Changing a nanobody residue by residue against an iron-sulfur cluster biosynthesis protein

The target is an iron-sulfur cluster biosynthesis family protein from Periweissella cryptocerci, and the sequence used here may be just one domain of it. The binder is a nanobody, a single antibody domain of 116 residues.

Target sequence: MQLKIDEGVQQEIARYTDENSRILFLYEDGVSPYSHVGEIAMMISMVIIIIDKDQPYLEWFDDTIDTTMGAWPVKGYSKAYLDQDMELYIKPFGDIALKSESSVIDDTVVIRDERVAKKVLSK

Starting nanobody: EVKLVESGGGLVQPGGSLRLSCAASGSTFIAAIMGWYRQTPGKQRDLVADIQSNGNSAYGDSVKGRFTISRDNTKNTVYLQMNSLKPEDTAVYYCYGIFRGSGAYWGQGTQVTVSS

This is the structural model for those sequences.
């Protein structure tokens, strides 16, 4: 299972990351420490999660996918909603989307910054 | 049926060094991520370091510059070189690995004690 990350998407992710960052690829179904409670019942989407490298993830994100930016932890069961060859790309108006060879899987993939150090400093 | 076998723990004086090893068996594929967490009594496990198969590595803030993680993909083995050890590094060190399509696995832990 492979995820190509277009150069424009890589640049957007880099705005939220540093040497102390880890990238997770979340199927947002309300099941993880980085899920938003209000989203549990309402929406299913793919989310690029940025955490500090020492934040916990292994209890929920127990598998990986190979990407252009290295291996990204995922929830193993979420692979059922993904294809073998995928691409994250920038749409004409700047939204990030996820596609396979045959279809668009999610036409609005968001970046969510869940870093504890960043949140504390930003307030 | 992946098994992680740890070695290299023990007692060492402050300022000393230890080298931990963790070998994975029961998989024909290399781990996507291997690494180490540590736990002191009454606390949650903290990241020490991990490393991806491509060499990308991460360190906990308290060990940066003192510890070095490395891996041998041909042996499915991860190493942790611990230098300039301090009493606060005293903990049980748990190896872990994430194997694509198989899940995450933990070792049994190895005690590291830094005492004068």
């Amino acid at each position: 299972m492979q995820l190509k990350i277009d150069e424009g998407v890589q640049q957007e992710i880099a705005r939220y990351t540093d040497e102390n960052s880890r990238i997770l690829f979340l199927y947002e179904d309300g099941v993880s420490p980085y899920s938003h409670v209000g989203e549990i019942a309402m929406m299913i989407s793919m989310v690029i999660i940025i955490i500090d490298k020492d934040q916990p993830y292994l209890e929920w994100f127990d598998d990986t996918i190979d990407t252009t930016m290295g291996a990204w932890p995922v929830k193993g069961y979420s692979k059922a909603y993904l294809d073998q060859d995928m691409e994250l790309y920038i749409k004409p108006f700047g939204d990030i989307a996820l596609k396979s060879e045959s279809s668009v899987i999610d036409d609005t993939v968001v970046i969510r910054d869940e870093r504890v150090a960043k949140k504390v400093l930003s307030k | 049926e992946v098994k992680l076998v740890e070695s290299g723990g023990g007692l060492v004086q402050p300022g000393g060094s230890l080298r931990l090893s963790c070998a994975a068996s029961g998989s024909t594929f290399i781990a996507a991520i291997m690494g180490w967490y540590r736990q002191t009594p009454g606390k949650q496990r903290d990241l020490v370091a991990d490393i991806q198969s491509n060499g990308n590595s991460a360190y906990g803030d308290s060990v940066k510059g003192r510890f070095t993680i490395s891996r041998d993909n041909t042996k499915n083995t991860v190493y942790l070189q611990m230098n300039s050890l301090k009493p606060e590094d005293t903990a049980v060190y748990y190896c872990y690995g994430i194997f694509r399509g198989s899940g995450a696995y933990w070792g049994q832990g190895t005690q590291v004690t830094v005492s004068s």

Residues are numbered sequentially along each chain, without an antibody numbering scheme. The site is built mostly from strands and loops. It includes a strand stretch carrying the target's D62, D63 and T64, the hydrophobic loop residue L58, the basic R22 and K53, and the backbone of A71. The starting nanobody meets this surface with its three variable loops, CDR1, CDR2 and CDR3, and with several framework residues.

All structures and effects here are computed, by comparing predicted interfaces, and none is measured. Each variant is made from the baseline, meaning the best design so far, and judged against it. Changes are always to the nanobody.

Variant 1. With G101->D in CDR3, the design ranks higher than the start. The glycine offers only a backbone hydrogen bond to the target's D63. Aspartate keeps that bond and adds a salt bridge to K79, on a target helix. It also brings a negative charge close to D63, but the new ion pair appears to outweigh that repulsion. D101 joins the baseline.

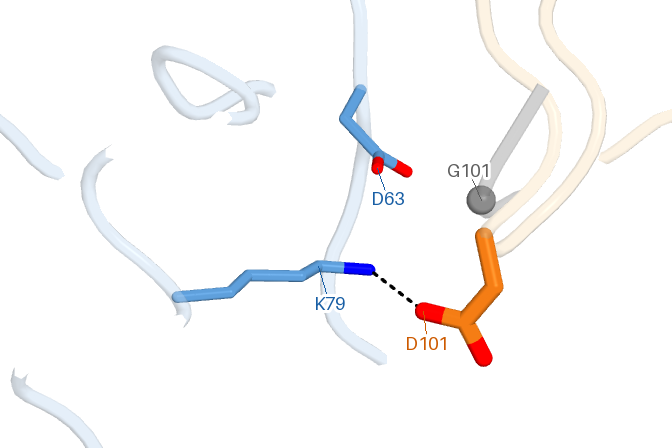
G101->D beside the target's D63 and K79, with the old side chain in gray, the new one in orange and target residues in blue. Dashes in these pictures mark polar contacts in a single prediction; the description keeps to bonds found in a majority of the models.

Variant 2. D50->P, in CDR2, scores far below the baseline. D50 forms a salt bridge with the target's R22, whereas the proline variant cannot be placed reliably on the target. Proline removes the charge and also constrains the backbone, so either could be responsible. D50 stays.

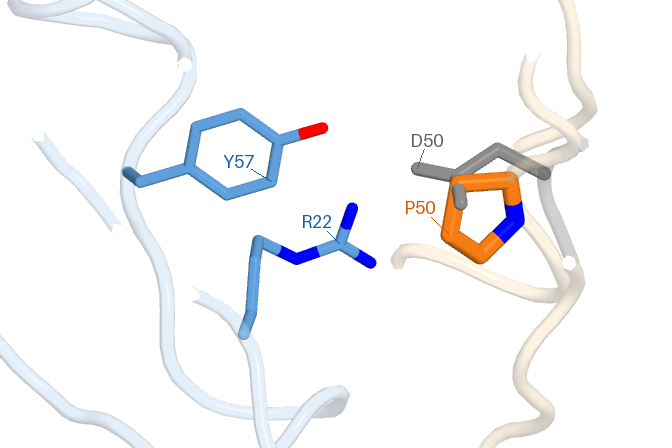
D50->P laid onto the earlier design's pose, with the target's R22 and Y57.

Variant 3. D50->A also ranks far lower, and its position on the target is again uncertain. Alanine is much easier on a backbone than proline, yet it is equally unable to pair with the target's R22. The lost salt bridge is therefore the likeliest common cause, and the aspartate is kept.

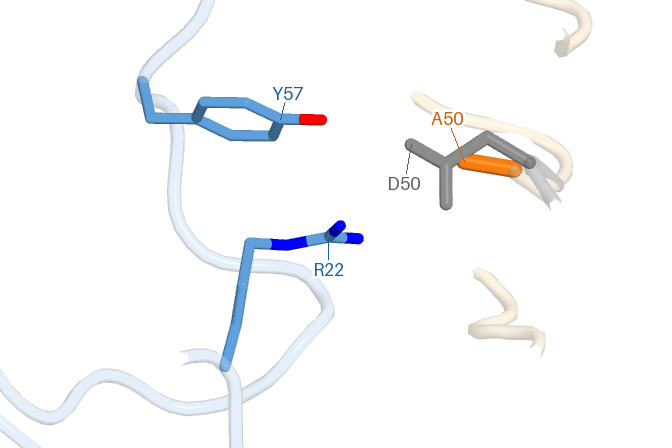
D50->A superimposed on the earlier design's pose, near the target's R22 and Y57.

Variant 4. G103->I, in CDR3, comes out far behind in the prediction. The glycine only grazes the target's D62, but with isoleucine there the model finds no dependable arrangement of the complex. So light a contact does not explain the size of the loss. The loop may need glycine's flexibility or its small size, and G103 is retained.

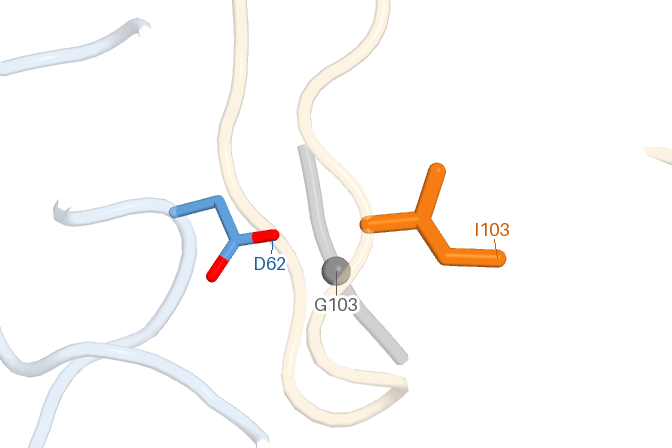
G103->I with the target's D62.

Variant 5. The change G103->V scores far below the baseline too. Glycine's faint contact with the target's D62 again gives way to an unresolved binding mode, so a slightly smaller side chain is no remedy. Valine and isoleucine both branch next to the backbone, which leaves open whether branching or bulk in general is the trouble. The baseline is unchanged.

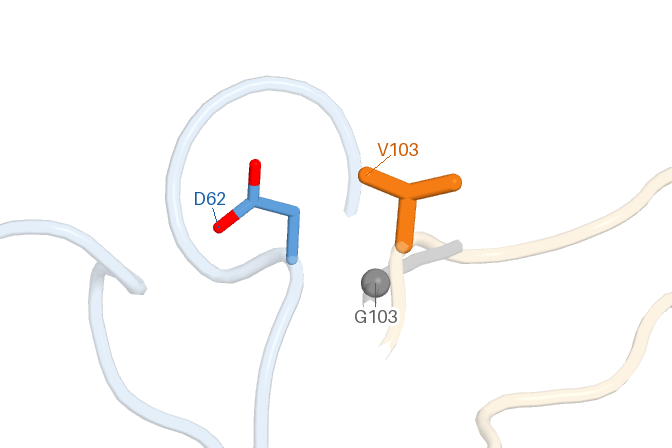
G103->V next to the target's D62.

Variant 6. In CDR1, I33->F ranks far lower. Isoleucine rests against the target's T64, while the phenylalanine variant has no trustworthy placement. Both residues are hydrophobic, which suggests a problem of shape: a broad, rigid ring may not fit where the isoleucine does. I33 remains.

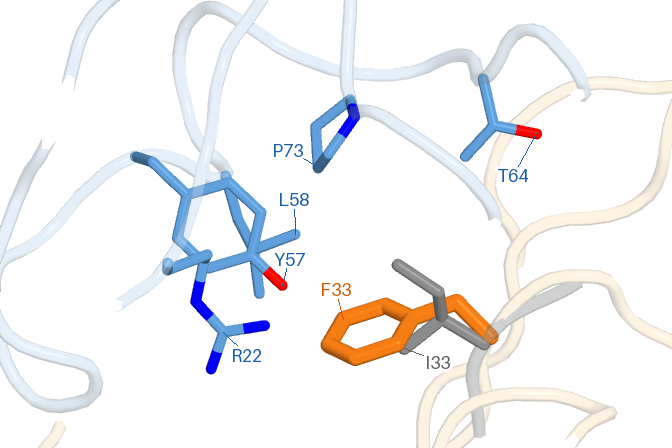
I33->F laid onto the earlier design's pose, among the target's R22, Y57, L58, T64 and P73.

Variant 7. R100->S, in CDR3, comes out ahead in the prediction. Arginine makes a salt bridge with the target's D66, and serine trades it for light contacts with D63, T64 and K79. The contacts alone do not explain the gain. One possibility is that a long, positive side chain is awkward so near the target's K79, the partner of the nanobody's D101. S100 is carried forward.

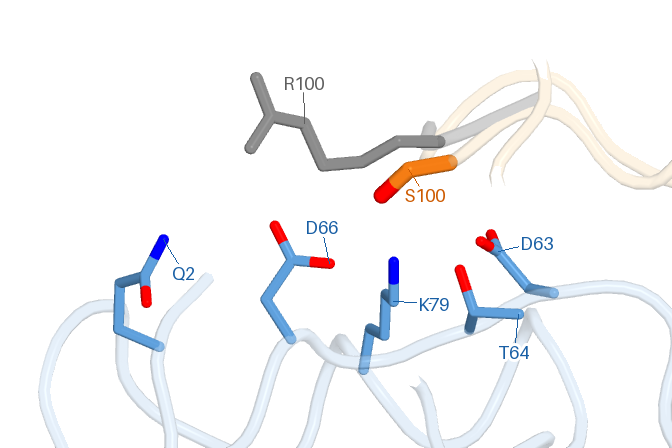
R100->S with the target's Q2, D63, T64, D66 and K79.

Variant 8. With Q52->M in CDR2, the design scores below the baseline. Glutamine both lies against the target's A71 and hydrogen-bonds to its backbone. Methionine has a similar reach and preserves the packing, but lacks the amide and loses the bond. That polar contact probably accounts for the difference, and Q52 is kept.

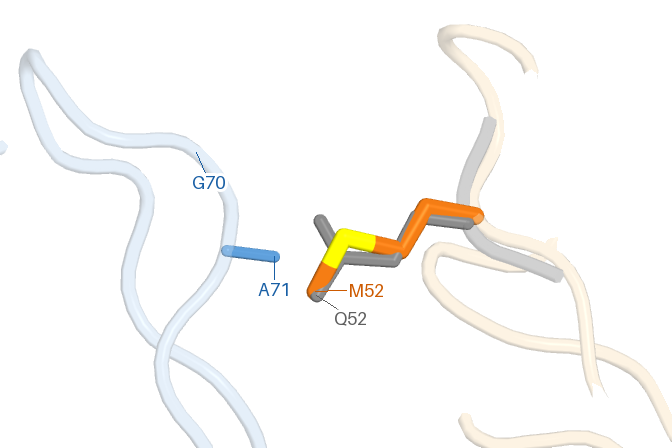
Q52->M beside the target's G70 and A71.

Variant 9. Q52->F comes out far behind in the prediction, and the complex no longer has a well-defined arrangement. Like methionine, phenylalanine cannot supply glutamine's hydrogen bond to the backbone of the target's A71. It is also wider and stiffer, which may cost it the packing that methionine preserves. The variant is dropped.

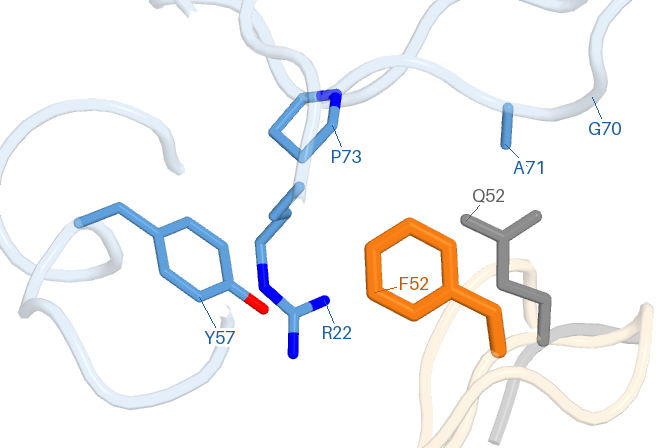
Q52->F with the target's R22, Y57, G70, A71 and P73.

Variant 10. Y96->N, at the base of CDR3, ranks lower. The tyrosine sits against the target's L58, which the nanobody's Y37, I98 and W106 also contact. The small, polar asparagine scarcely reaches it. An exposed leucine is well matched by a broad aromatic face, so the loss of that cover is a plausible cause. Y96 stays.

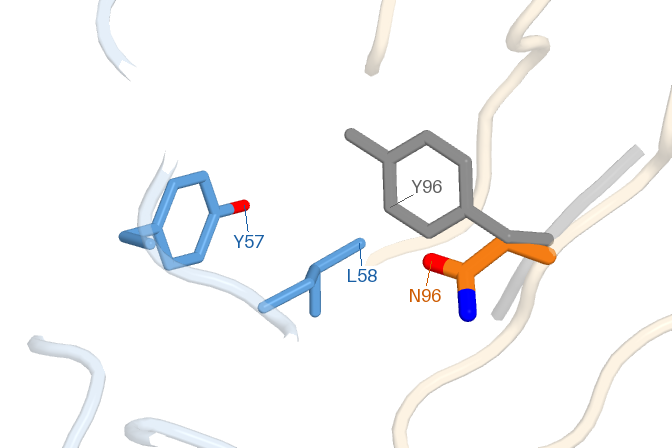
Y96->N near the target's Y57 and L58.

Variant 11. G103->R scores far below the baseline. Arginine might seem a natural partner for the target's D62, which the glycine brushes, but the model cannot settle on a placement for this variant. A flexible, charged side chain thus fares as poorly as the branched hydrophobic ones. This points to a need for glycine itself, for space or for backbone shape, and G103 is kept.

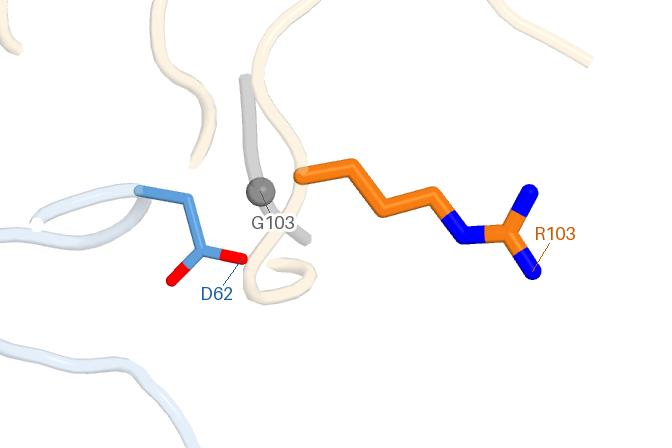
G103->R with the target's D62.

Variant 12. S57->D, in CDR2, ranks about level with the baseline. Serine and aspartate make the same hydrogen bond to the target's K53 through their backbone, and the added negative charge forms no salt bridge. A main-chain contact can be indifferent to the side chain, as it seems to be here. The baseline keeps S57.

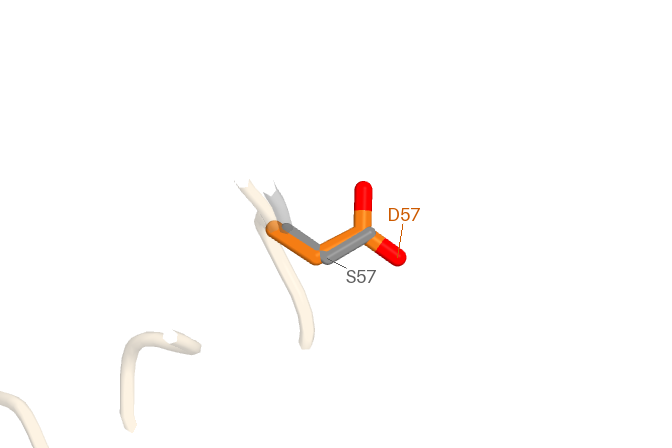
S57->D, with no target residue close enough to be drawn.

Variant 13. With S100->N, the design scores about the same as the baseline. Serine's light contacts with the target's D63, T64 and K79 give way to a hydrogen bond to K79, without a clear benefit. Both residues are compact, polar and uncharged, which may matter more here than any one bond. S100 stays.

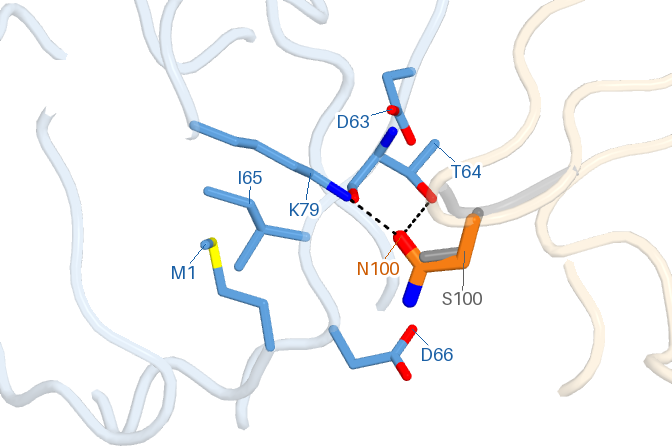
S100->N among the target's M1, D63, T64, I65, D66 and K79.

Variant 14. Q52->S ranks far lower, with no reliable placement on the target. Serine can form hydrogen bonds, but it is probably too short either to reach the backbone of the target's A71 or to lie against that residue as glutamine does. Together with the methionine and phenylalanine variants, this suggests that position 52 needs both a slender reach and a polar tip. Q52 remains.

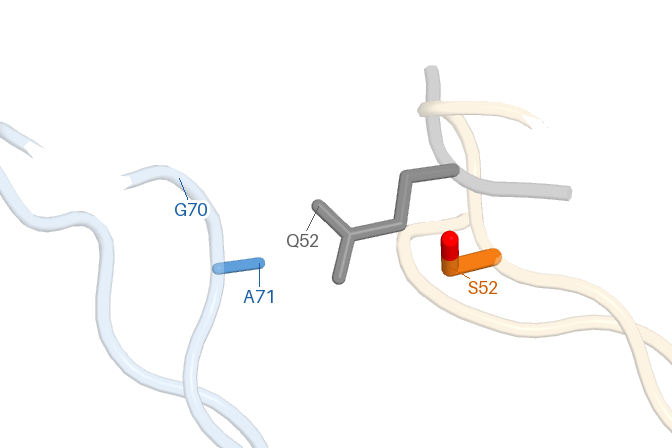
Q52->S beside the target's G70 and A71.

Variant 15. S102->R, in CDR3, comes out roughly even in the prediction. Both residues only skim the target's D63, and the arginine forms no salt bridge with it. The side chain probably points away from the interface, where size and charge count for little. S102 is retained.

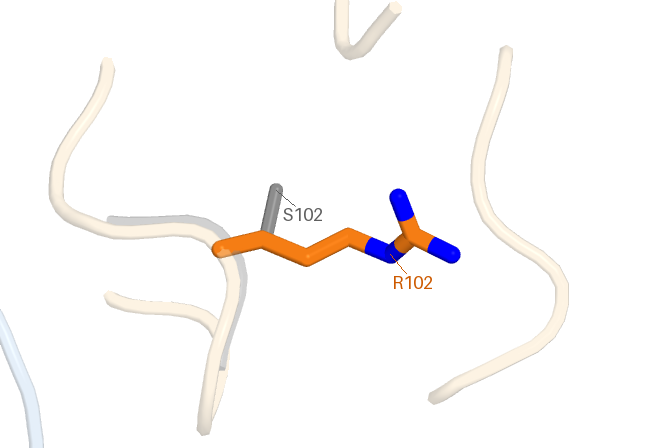
S102->R, with no target residue near enough to appear.

Variant 16. Y96->E and D101->A, made together in CDR3, score far below the baseline. The binding mode becomes uncertain. The first change puts a charge where tyrosine covers the target's L58, and the second removes the carboxylate that pairs with the target's K79. Earlier variants suggest that both could hurt, but their shares cannot be separated here. Neither is kept.

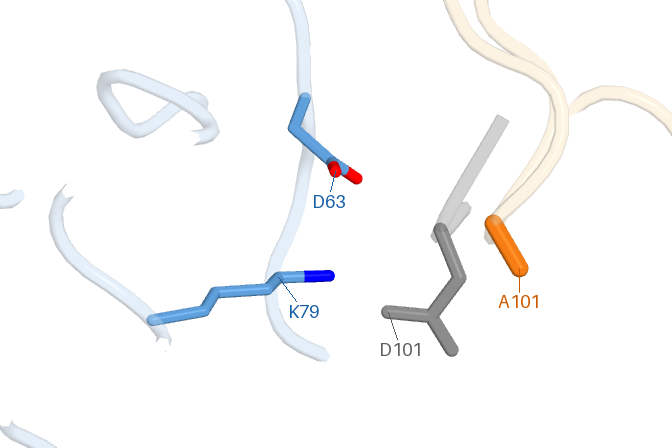
D101->A laid onto the earlier design's pose, with the target's D63 and K79.

Variant 17. A104->V, in CDR3, ranks higher. In the baseline, alanine lies against the target's D62 and shares a backbone-to-backbone hydrogen bond with it. Valine keeps the packing, though the hydrogen bond is no longer seen. Its two extra methyl groups may fill the space at this edge of the interface more fully, although the contacts do not establish that. V104 enters the baseline.

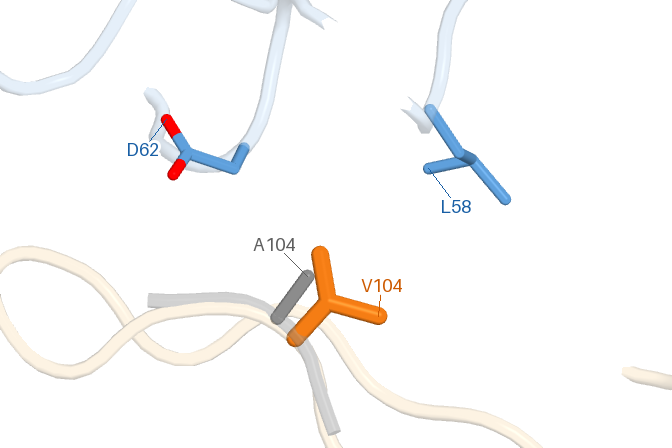
A104->V with the target's L58 and D62.

Variant 18. A32->S in CDR1 and A58->L in CDR2 together come out ahead in the prediction. Serine keeps alanine's contact with the target's T64 and adds a hydrogen bond to it. At nanobody position 58, alanine touches only the target's K53, while leucine also reaches N20 and R22; the long stems of lysine and arginine offer nonpolar surface that suits it.

Nearby contacts shift as well. The backbone hydrogen bond to the target's K53 passes from the nanobody's S57 to Y59, and its L47 moves from the target's D54 to K53. The nanobody's D61 leaves an unfavorable position near D54 and forms a salt bridge with K53. Neither change is tested alone, so the credit belongs to the pair, and both are carried forward.

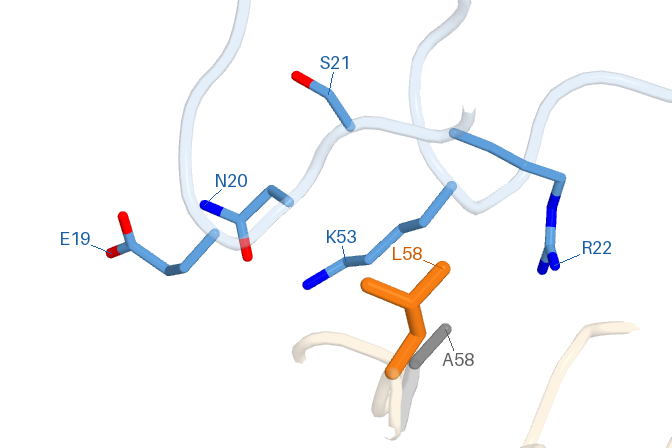
A58->L with the target's E19, N20, S21, R22 and K53.

Variant 19. With Q52->N and S53->T, both in CDR2, the design ranks far lower. Asparagine has glutamine's amide on a chain one carbon shorter. It loses the hydrogen bond to the target's A71 and only brushes G70 and A71. Neither serine nor threonine at nanobody position 53 makes a lasting target contact. The shorter reach at 52 fits the earlier variants, but an indirect effect of the threonine cannot be excluded. Both changes are dropped.

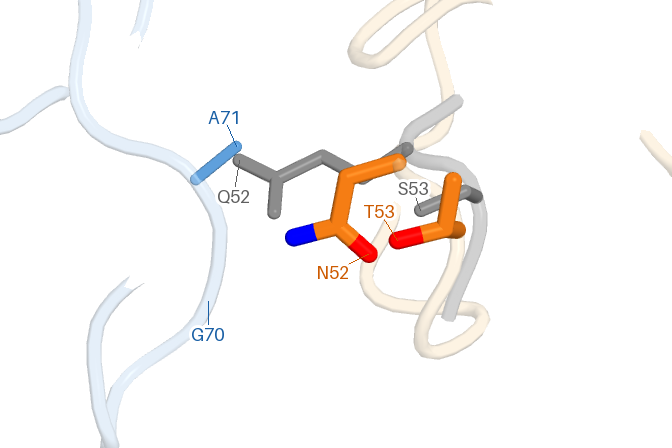
Q52->N and S53->T, with the target's G70 and A71.

The best design overall is variant 18, which carries A32->S, A58->L, R100->S, G101->D and A104->V. It ranks far higher than the starting nanobody, and its interface is predicted with confidence. In this model, the nanobody's S100 hydrogen-bonds to the target's K79, and its V104 contacts the target's L58 as well as D62.

Final nanobody: EVKLVESGGGLVQPGGSLRLSCAASGSTFIASIMGWYRQTPGKQRDLVADIQSNGNSLYGDSVKGRFTISRDNTKNTVYLQMNSLKPEDTAVYYCYGIFSDSGVYWGQGTQVTVSS

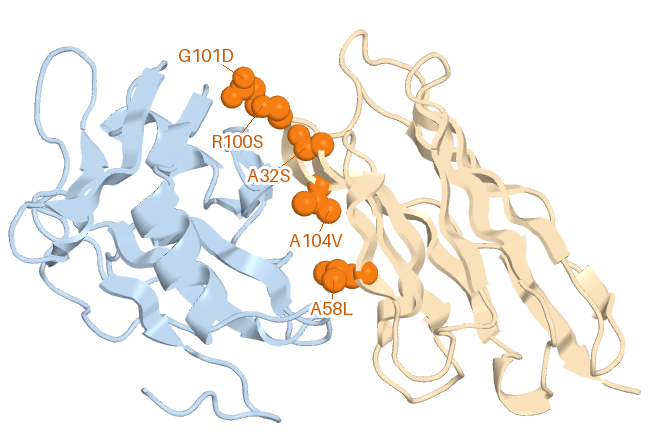
The whole final complex, with the target in pale blue, the nanobody in pale orange and the side chains that differ from the start as orange spheres.

For this target, the predictions favor a hydrophobic cluster surrounded by well-placed polar contacts. The target's L58 is covered by the nanobody's Y37, Y96, I98, V104 and W106, with an aromatic ring preferred to a small polar group at 96. Acidic side chains meet the target's basic ones: D50 pairs with R22, D101 with K79, and D61 with K53, though position 61 is never varied. Nanobody position 52 favors glutamine, which is long and polar enough to bond to the backbone of the target's A71. Position 100 suits a compact, neutral polar residue, and serine at 32 and leucine at 58 are favored as a pair.

The predictions argue against removing the acid at nanobody position 50, putting an aromatic ring at 33, shortening 52 or making it nonpolar, and replacing the glycine at 103. Adding a charge at 57 or 102 makes little difference. A charged side chain is most likely to help when it can actually reach its partner, and even then, as arginine at 100 shows, a salt bridge does not guarantee stronger predicted binding.